# Mutating a minibinder against a HEAT repeat protein

The target is a HEAT repeat domain-containing protein from Actinomycetes, possibly just one domain of it. Its binding site spans several helices and loops, mixing acidic side chains with glutamines and hydrophobic patches.

Target sequence: MNNVARILIDSVYWASLRSDSGSAVGVPQALWDLFSASSEDAAEAAYWRIDNEVIVQGQLHEAAVPTLEILLCMAVSVPSGAVRRTVAELIQQMVFGQPHPSEMALGNSDIASECQRLARGAIWVFYDWLSDGDSDVRQLAILILRKVEPDARRWALVMGVRREVDKAEGVQRIFSEIDRGLY

Starting 72-residue minibinder: MSEEKRKEVEYYLEKALEALGRGRLVARSFRRIAKYFGVTAEQLEEAIEKVGEDAFSEERMEELREIIEELE

This is the structural model for those sequences.
Amino acid sequence: MNNVARILIDSVYWASLRSDSGSAVGVPQALWDLFSASSEDAAEAAYWRIDNEVIVQGQLHEAAVPTLEILLCMAVSVPSGAVRRTVAELIQQMVFGQPHPSEMALGNSDIASECQRLARGAIWVFYDWLSDGDSDVRQLAILILRKVEPDARRWALVMGVRREVDKAEGVQRIFSEIDRGLY
Amino acid sequence: MSEEKRKEVEYYLEKALEALGRGRLVARSFRRIAKYFGVTAEQLEEAIEKVGEDAFSEERMEELREIIEELE
């Protein structure tokens, strides 16, 4: 785990943050387990421990914001493999998420835009991931960029090339879905 | 799968369908969830009926039909 990610995890008072179970106290250990995972099964288990607390079925809780910041911090240093794929899965979920009804009831309607703003700050990571050897990472990068790339000209230029060169079935399916207006 | 577990999967599936219809989930994520829980085409068809087809745009319904075919 890189030094800045450790500092950020330690700086958050997780017990005071809202999550699906009521307190985000379990999130820091799940993040440690994710970043230290040595197998797909370990990364998958950590994924659900995080997802079920902060982005349950696309619904963002208060704890999602610092969790996403830490995931973005680690995104620059995680190598291609199961950990990167899982980090990308979580980032994609949070970028597409909407505030949980309990957060809306508290007046916290800006959680989704804050998550998108944070992810936009790491935009060059997602552009780098477009050439990852894992087609799942490339698919996730396209989806994240679809949501956070503010420059329509840059989007069209880069994705125009990626459509032509990336023949993975899953990647072409993502482009087809975008063309149909689904994202 | 026990009856209690089957009911939990059905409930989760209905919530995931709602999320898909509202744009909180993408189809890729929905496929991943369906695979993780071992969802059958019949279960998905039943869940769509319970949620109601009018909750989905024409494009979302076409997407769901594609997913049903993948599960068959």

The binder lays helix 2 and the preceding loop across the site. Its R28, R31 and R32 face the target's acidic E89, D136 and E177, while helix 1 meets target Q57 and helix 4 runs beside the target's C-terminal end. All structures and binding effects here come from computation, not experiment. Each mutant is built on and compared with the baseline, the best design so far.

## R31Y/E59D

R31Y/E59D is predicted to destabilize the complex severely. In the baseline, binder R31 forms a salt bridge with target E177, despite lying against target R173, while binder E59 only grazes the target's R180 and L182. Tyrosine cannot supply that charge pair, but the mutant has no reliable placement on the target, so neither mutation can be singled out.

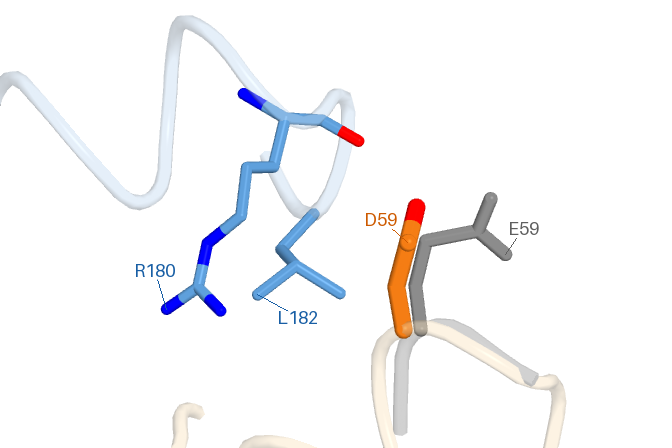
E59D overlaid on the baseline pose, with the old side chain gray, the new one orange, and target R180 and L182 blue. Each close-up shows one of several predicted models, with close polar atoms joined by dashes; the text follows the consensus of the predictions, so the two can differ.

## L25F/A27K/E62P

L25F/A27K/E62P is a far poorer predicted binder, with no trustworthy bound arrangement. Binder A27 ordinarily hydrogen bonds through its backbone to target Y183, whereas binder L25 and E62 are peripheral. Lysine may crowd the start of helix 2, or proline may distort helix 4.

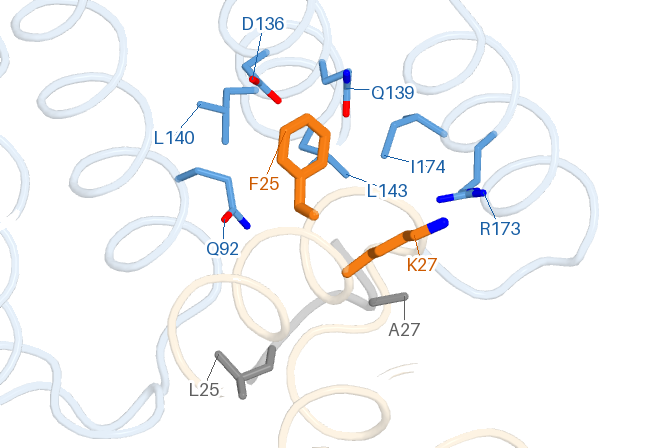
L25F and A27K superimposed on the baseline pose, with target residues including Q92, L140 and L143.

## E63L

E63L is predicted to boost binding. Binder E63, on helix 4, sits near another negative charge, target E177. Leucine merely brushes the target's E177, R180 and L182, so the gain probably owes more to relieved repulsion than to new packing. This mutant becomes the baseline.

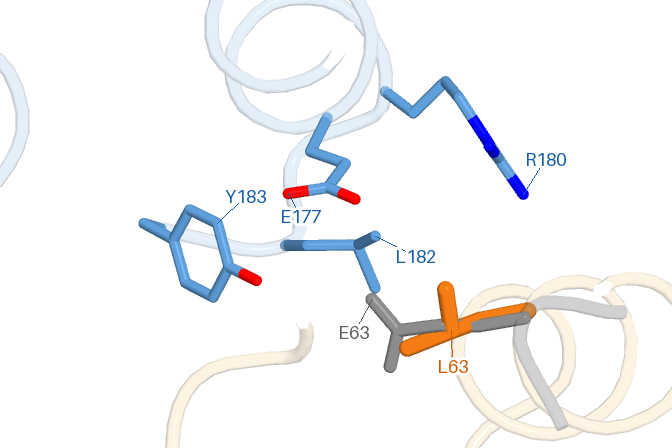
E63L beside target E177, R180, L182 and Y183.

## R24K/R28S

R24K/R28S is predicted to diminish binding sharply, and its position on the target becomes uncertain. In the baseline, binder R28 forms salt bridges with target E89 and D136 and a hydrogen bond with target Q139, while binder R24 bonds to the backbone of target Q57. Serine lacks the reach and charge for the R28 network, a plausible cause, although R24K may contribute.

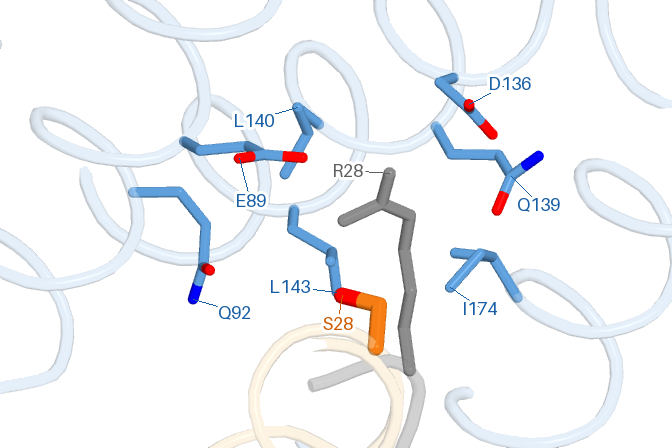
R28S among target residues including E89, D136, Q139 and L140.

## V26T/R32K

Together, V26T/R32K are predicted to stabilize the complex. Threonine, branched like valine, keeps the binder loop seated against the target's F96, L143 and Y183. Where binder R32 paired with target E89, K32 pairs with target E44 and lies along the target's Y47, W48 and E89. Binder R24 also shifts its hydrogen bond to the backbone of target G97.

Lysine seems to suit an aromatic surface with an acid at its edge, though the credit cannot be divided. Both mutations are carried forward.

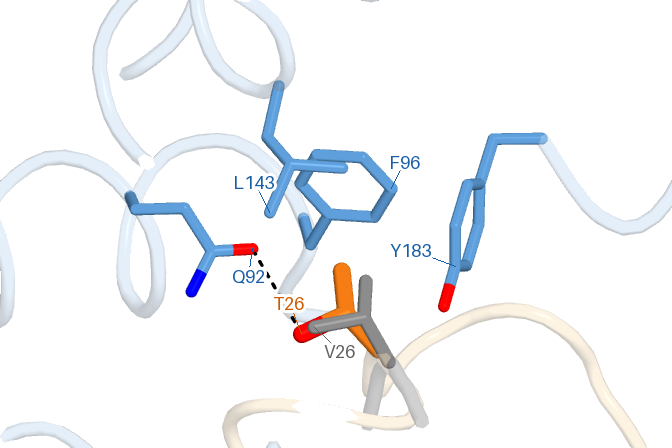
V26T with target Q92, F96, L143 and Y183.

## L25Q/R28D/K32P

L25Q/R28D/K32P gives a much poorer predicted binder that cannot be placed with confidence. Binder L25 makes little contact, but R28 and K32 both hold salt bridges. Aspartate would bring negative charge toward target E89 and D136, and proline would forfeit the pairing with target E44 and probably kink helix 2.

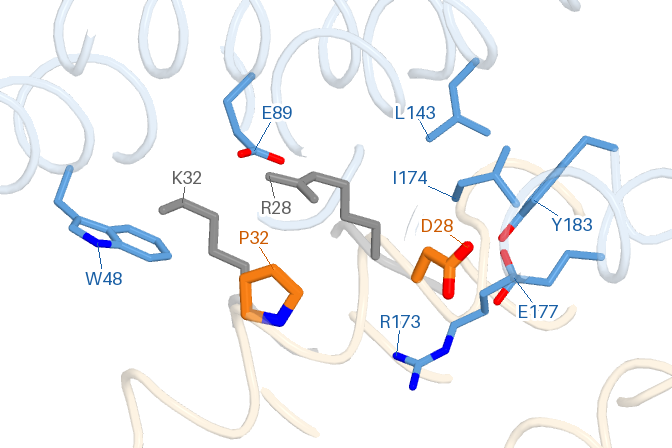
R28D and K32P laid onto the baseline pose, with target residues including W48, E89 and L143.

## S29Y/R31Y/F37L

S29Y/R31Y/F37L is predicted to diminish binding. Binder position 29 trades its hydrogen bond to target Q92 for bonds to target Y47 and D51. Meanwhile, Y31 loses the salt bridge to target E177, and L37 gives up a faint contact with target Q57. The new bonds apparently do not make up for the losses.

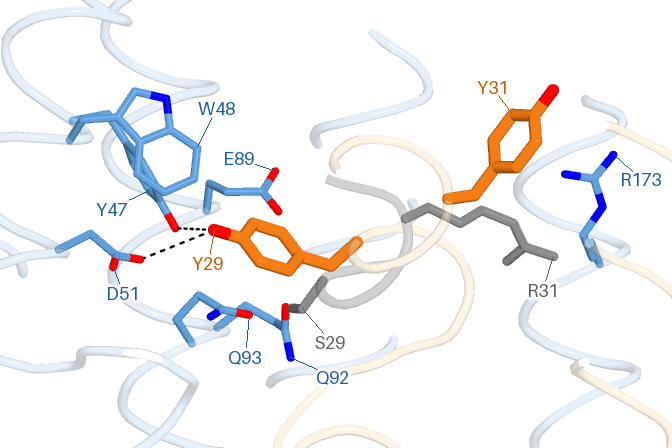
S29Y and R31Y with target residues including Y47, D51, Q92 and R173.

## R22H/G23V/E59Y

R22H/G23V/E59Y is predicted to destabilize the complex greatly, leaving no dependable model of it. All three original residues only skim the target, so their contacts do not explain the result. One possibility is that binder G23 allows a loop conformation that valine resists.

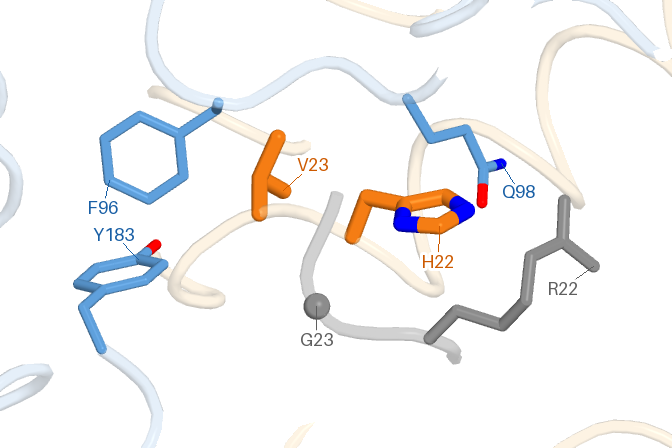
R22H and G23V overlaid on the baseline pose near target F96, Q98 and Y183.

## K15Q/R31Q/Y36I

With K15Q/R31Q/Y36I, the design is a far poorer predicted binder. Binder Q15 still meets target Q57, and I36 still meets target W48, but neutral Q31 loses the salt bridge to target E177. The binder's Y12 and A16 also come away from target Q57. The penalty may reflect several parts of the interface loosening together.

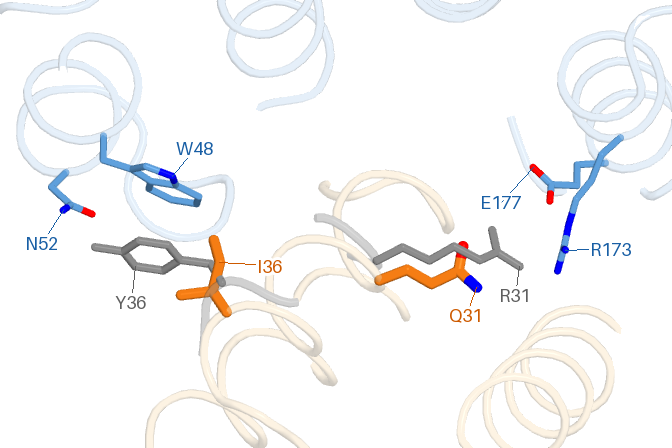
R31Q and Y36I with target W48, N52, R173 and E177.

## A27S/I33L

A27S/I33L is predicted to diminish binding drastically, and no convincing binding mode emerges. In the baseline, the backbone of binder A27 bonds to target Y183, and binder I33 rests against target Q57. Both mutations are conservative, so helix 2 may be sensitive to small changes in shape, but the pair does not reveal where.

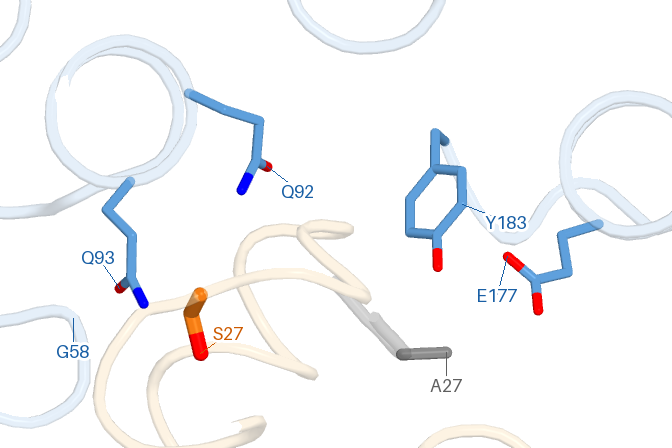
A27S superimposed on the baseline pose, with target residues including Q92, E177 and Y183.

## R22E/R31Y/I33V

R22E/R31Y/I33V is a poorer predicted binder. The binder's E22 and Y31 find no lasting partner, so the salt bridge to target E177 is lost, and the shorter V33 scarcely reaches target Q57. Binder Y12 and A16 lose that glutamine too. Added helix 4 contacts with target E177 and L182 seem insufficient to compensate.

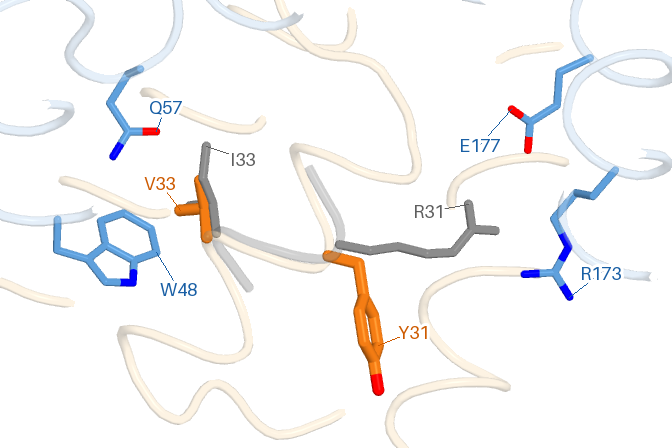
I33V and R31Y with target W48, Q57, R173 and E177.

## Y12F/F37N

Y12F/F37N is predicted to destabilize the complex. Binder F12 leans on target Q57 as tyrosine did, while N37 loses a marginal contact there and binder R24 drops its bond to target G97. These modest changes explain little; replacing phenylalanine with polar asparagine might also disturb the binder's own packing.

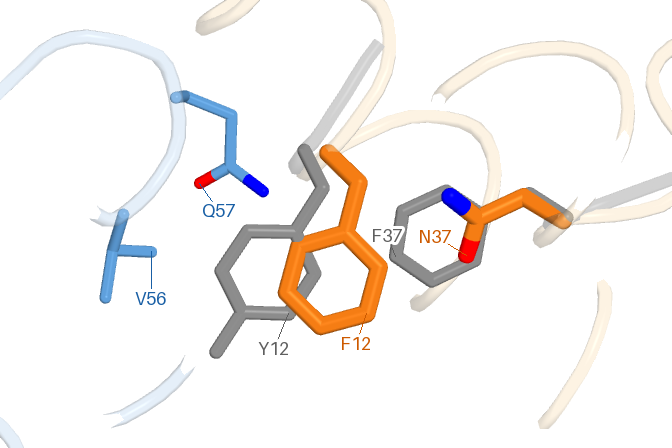
Y12F and F37N near target V56 and Q57.

## Y12Q/R24G/E59P

Y12Q/R24G/E59P is a better predicted binder. Binder Q12 now hydrogen bonds to target Q57, which tyrosine simply rested against. G24 surrenders arginine's bond to target G97 but removes a positive charge near target K147, and P59 settles against target L182. Binder L25 also gains contact with target G58, and binder S29 a hydrogen bond to target Q93.

Better polar pairing, less repulsion and added packing could each contribute. All three mutations join the baseline.

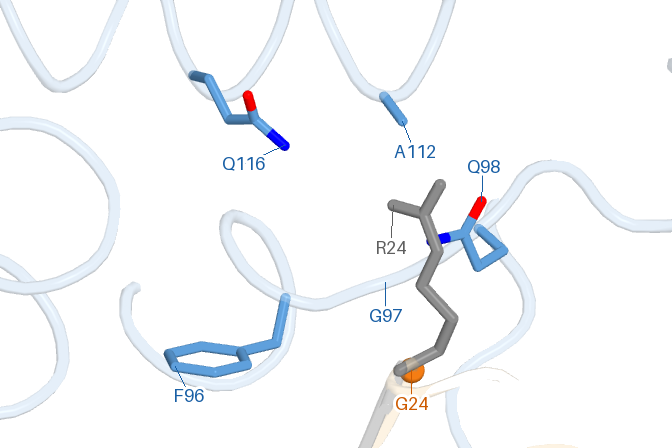
R24G with target residues including F96, G97 and Q98.

## K15V/R22K/A27S

K15V/R22K/A27S leaves predicted binding about the same. Binder S27 keeps its backbone bond and adds side-chain hydrogen bonds to target E177 and Y183, but binder R31 loses its salt bridge to that glutamate. V15 touches target Q59, and K22 makes no stable contact. Gains and losses may cancel, and the baseline stands. Serine at 27 is evidently tolerated in this setting.

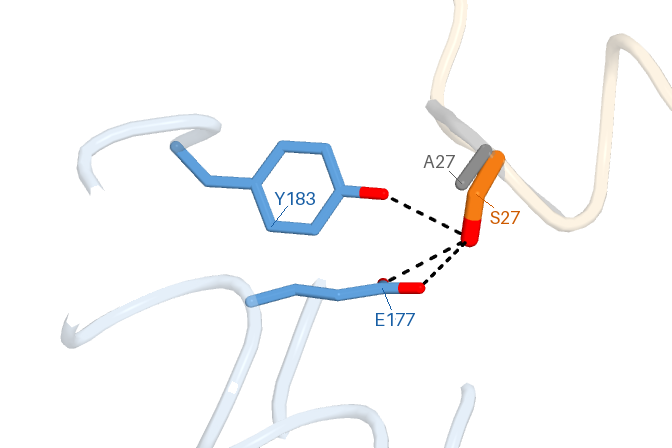
A27S beside target E177 and Y183.

## E8K/I68A

E8K/I68A is predicted to have little effect on binding. Neither binder position engages the target consistently, before or after mutation, which fits the result. Neither change is kept.

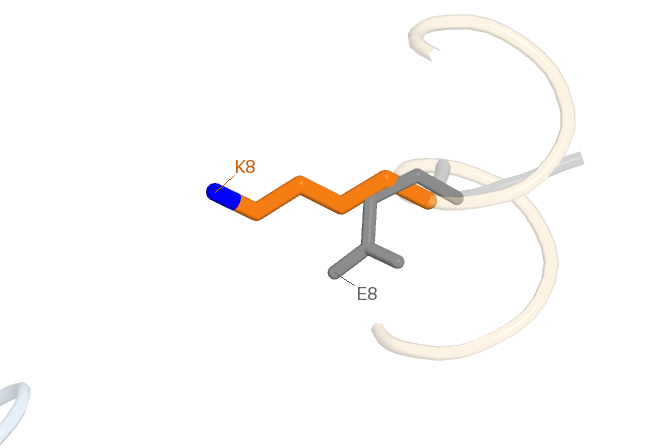
E8K, with no target residue near enough to draw.

## I33L

On its own, I33L is predicted to diminish binding. Leucine still contacts target Q57, but binder A16 loses that contact, and binder T26 loses the hydrogen bond and packing it has with target Q92 in this baseline. Isoleucine's shape may help position the neighboring loop and helix. I33L could therefore account for part of the A27S/I33L penalty, although that mutant had a different baseline.

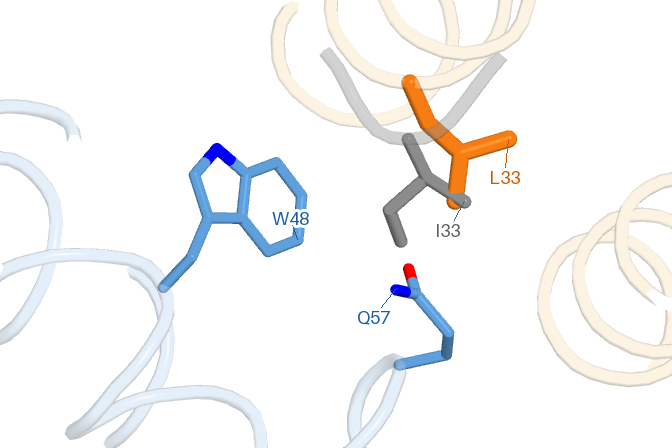
I33L with target W48 and Q57.

## R60Q

With R60Q, the predicted stability of the complex is essentially unchanged. Binder R60 lies against target L182, which glutamine hardly reaches, while binder P59 picks up a contact with target R180. The arginine appears dispensable, but the mutation is not adopted.

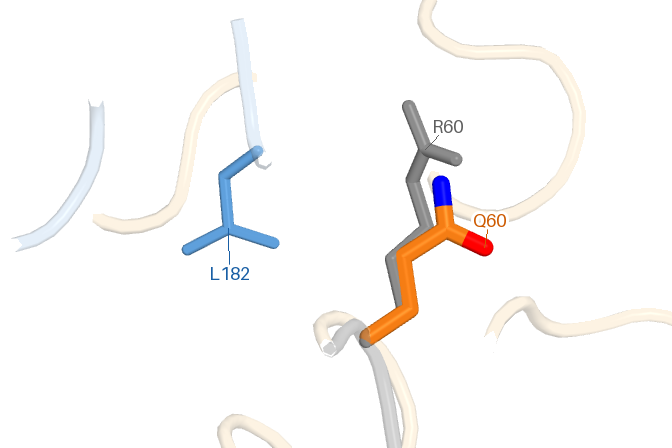
R60Q beside target L182.

## Y12Q/R24G/V26T/R32K/E59P/E63L

The best design combines E63L, V26T/R32K and Y12Q/R24G/E59P. It is a far better predicted binder than the starting design, and its interface is modelled with confidence.

Final sequence: MSEEKRKEVEYQLEKALEALGRGGLTARSFRKIAKYFGVTAEQLEEAIEKVGEDAFSEPRMELLREIIEELE

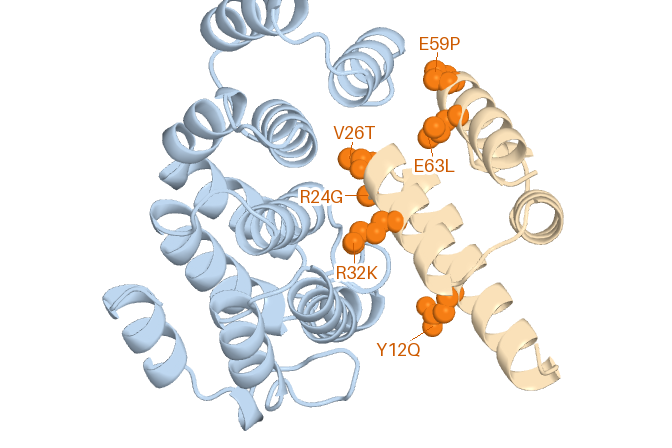
The final complex, with the target pale blue, the binder pale orange and the side chains that differ from the start as orange spheres.

## What this target wants from a binder

The predictions favor a helix 2 with long, positive side chains: R28 for target E89, D136 and Q139, and K32 for target E44 and the aromatic Y47 and W48. Binder R31 is worth keeping too. Every mutant replacing it fares worse, although none changes it alone and one design loses its salt bridge to target E177 at no net cost.

Around those charges, the models favor compact residues: T26 against target F96, L143 and Y183, alanine or possibly serine at 27, and S29 bonding to target Q92 and Q93. Target Q57 is served by a hydrogen bond from binder Q12 and packing from I33, where even leucine is predicted to diminish binding. Binder Y36 rests on target W48. On helix 4, neutral leucine at 63 is favored over glutamate near target E177, with binder P59 against target L182 and E66 paired with target R180.

The predictions argue against placing acids near the target's carboxylates. More tentatively, since these changes come only in combinations, they also disfavor shortening binder R28, adding bulk at binder positions 23, 27 or 29, and putting proline within helix 2.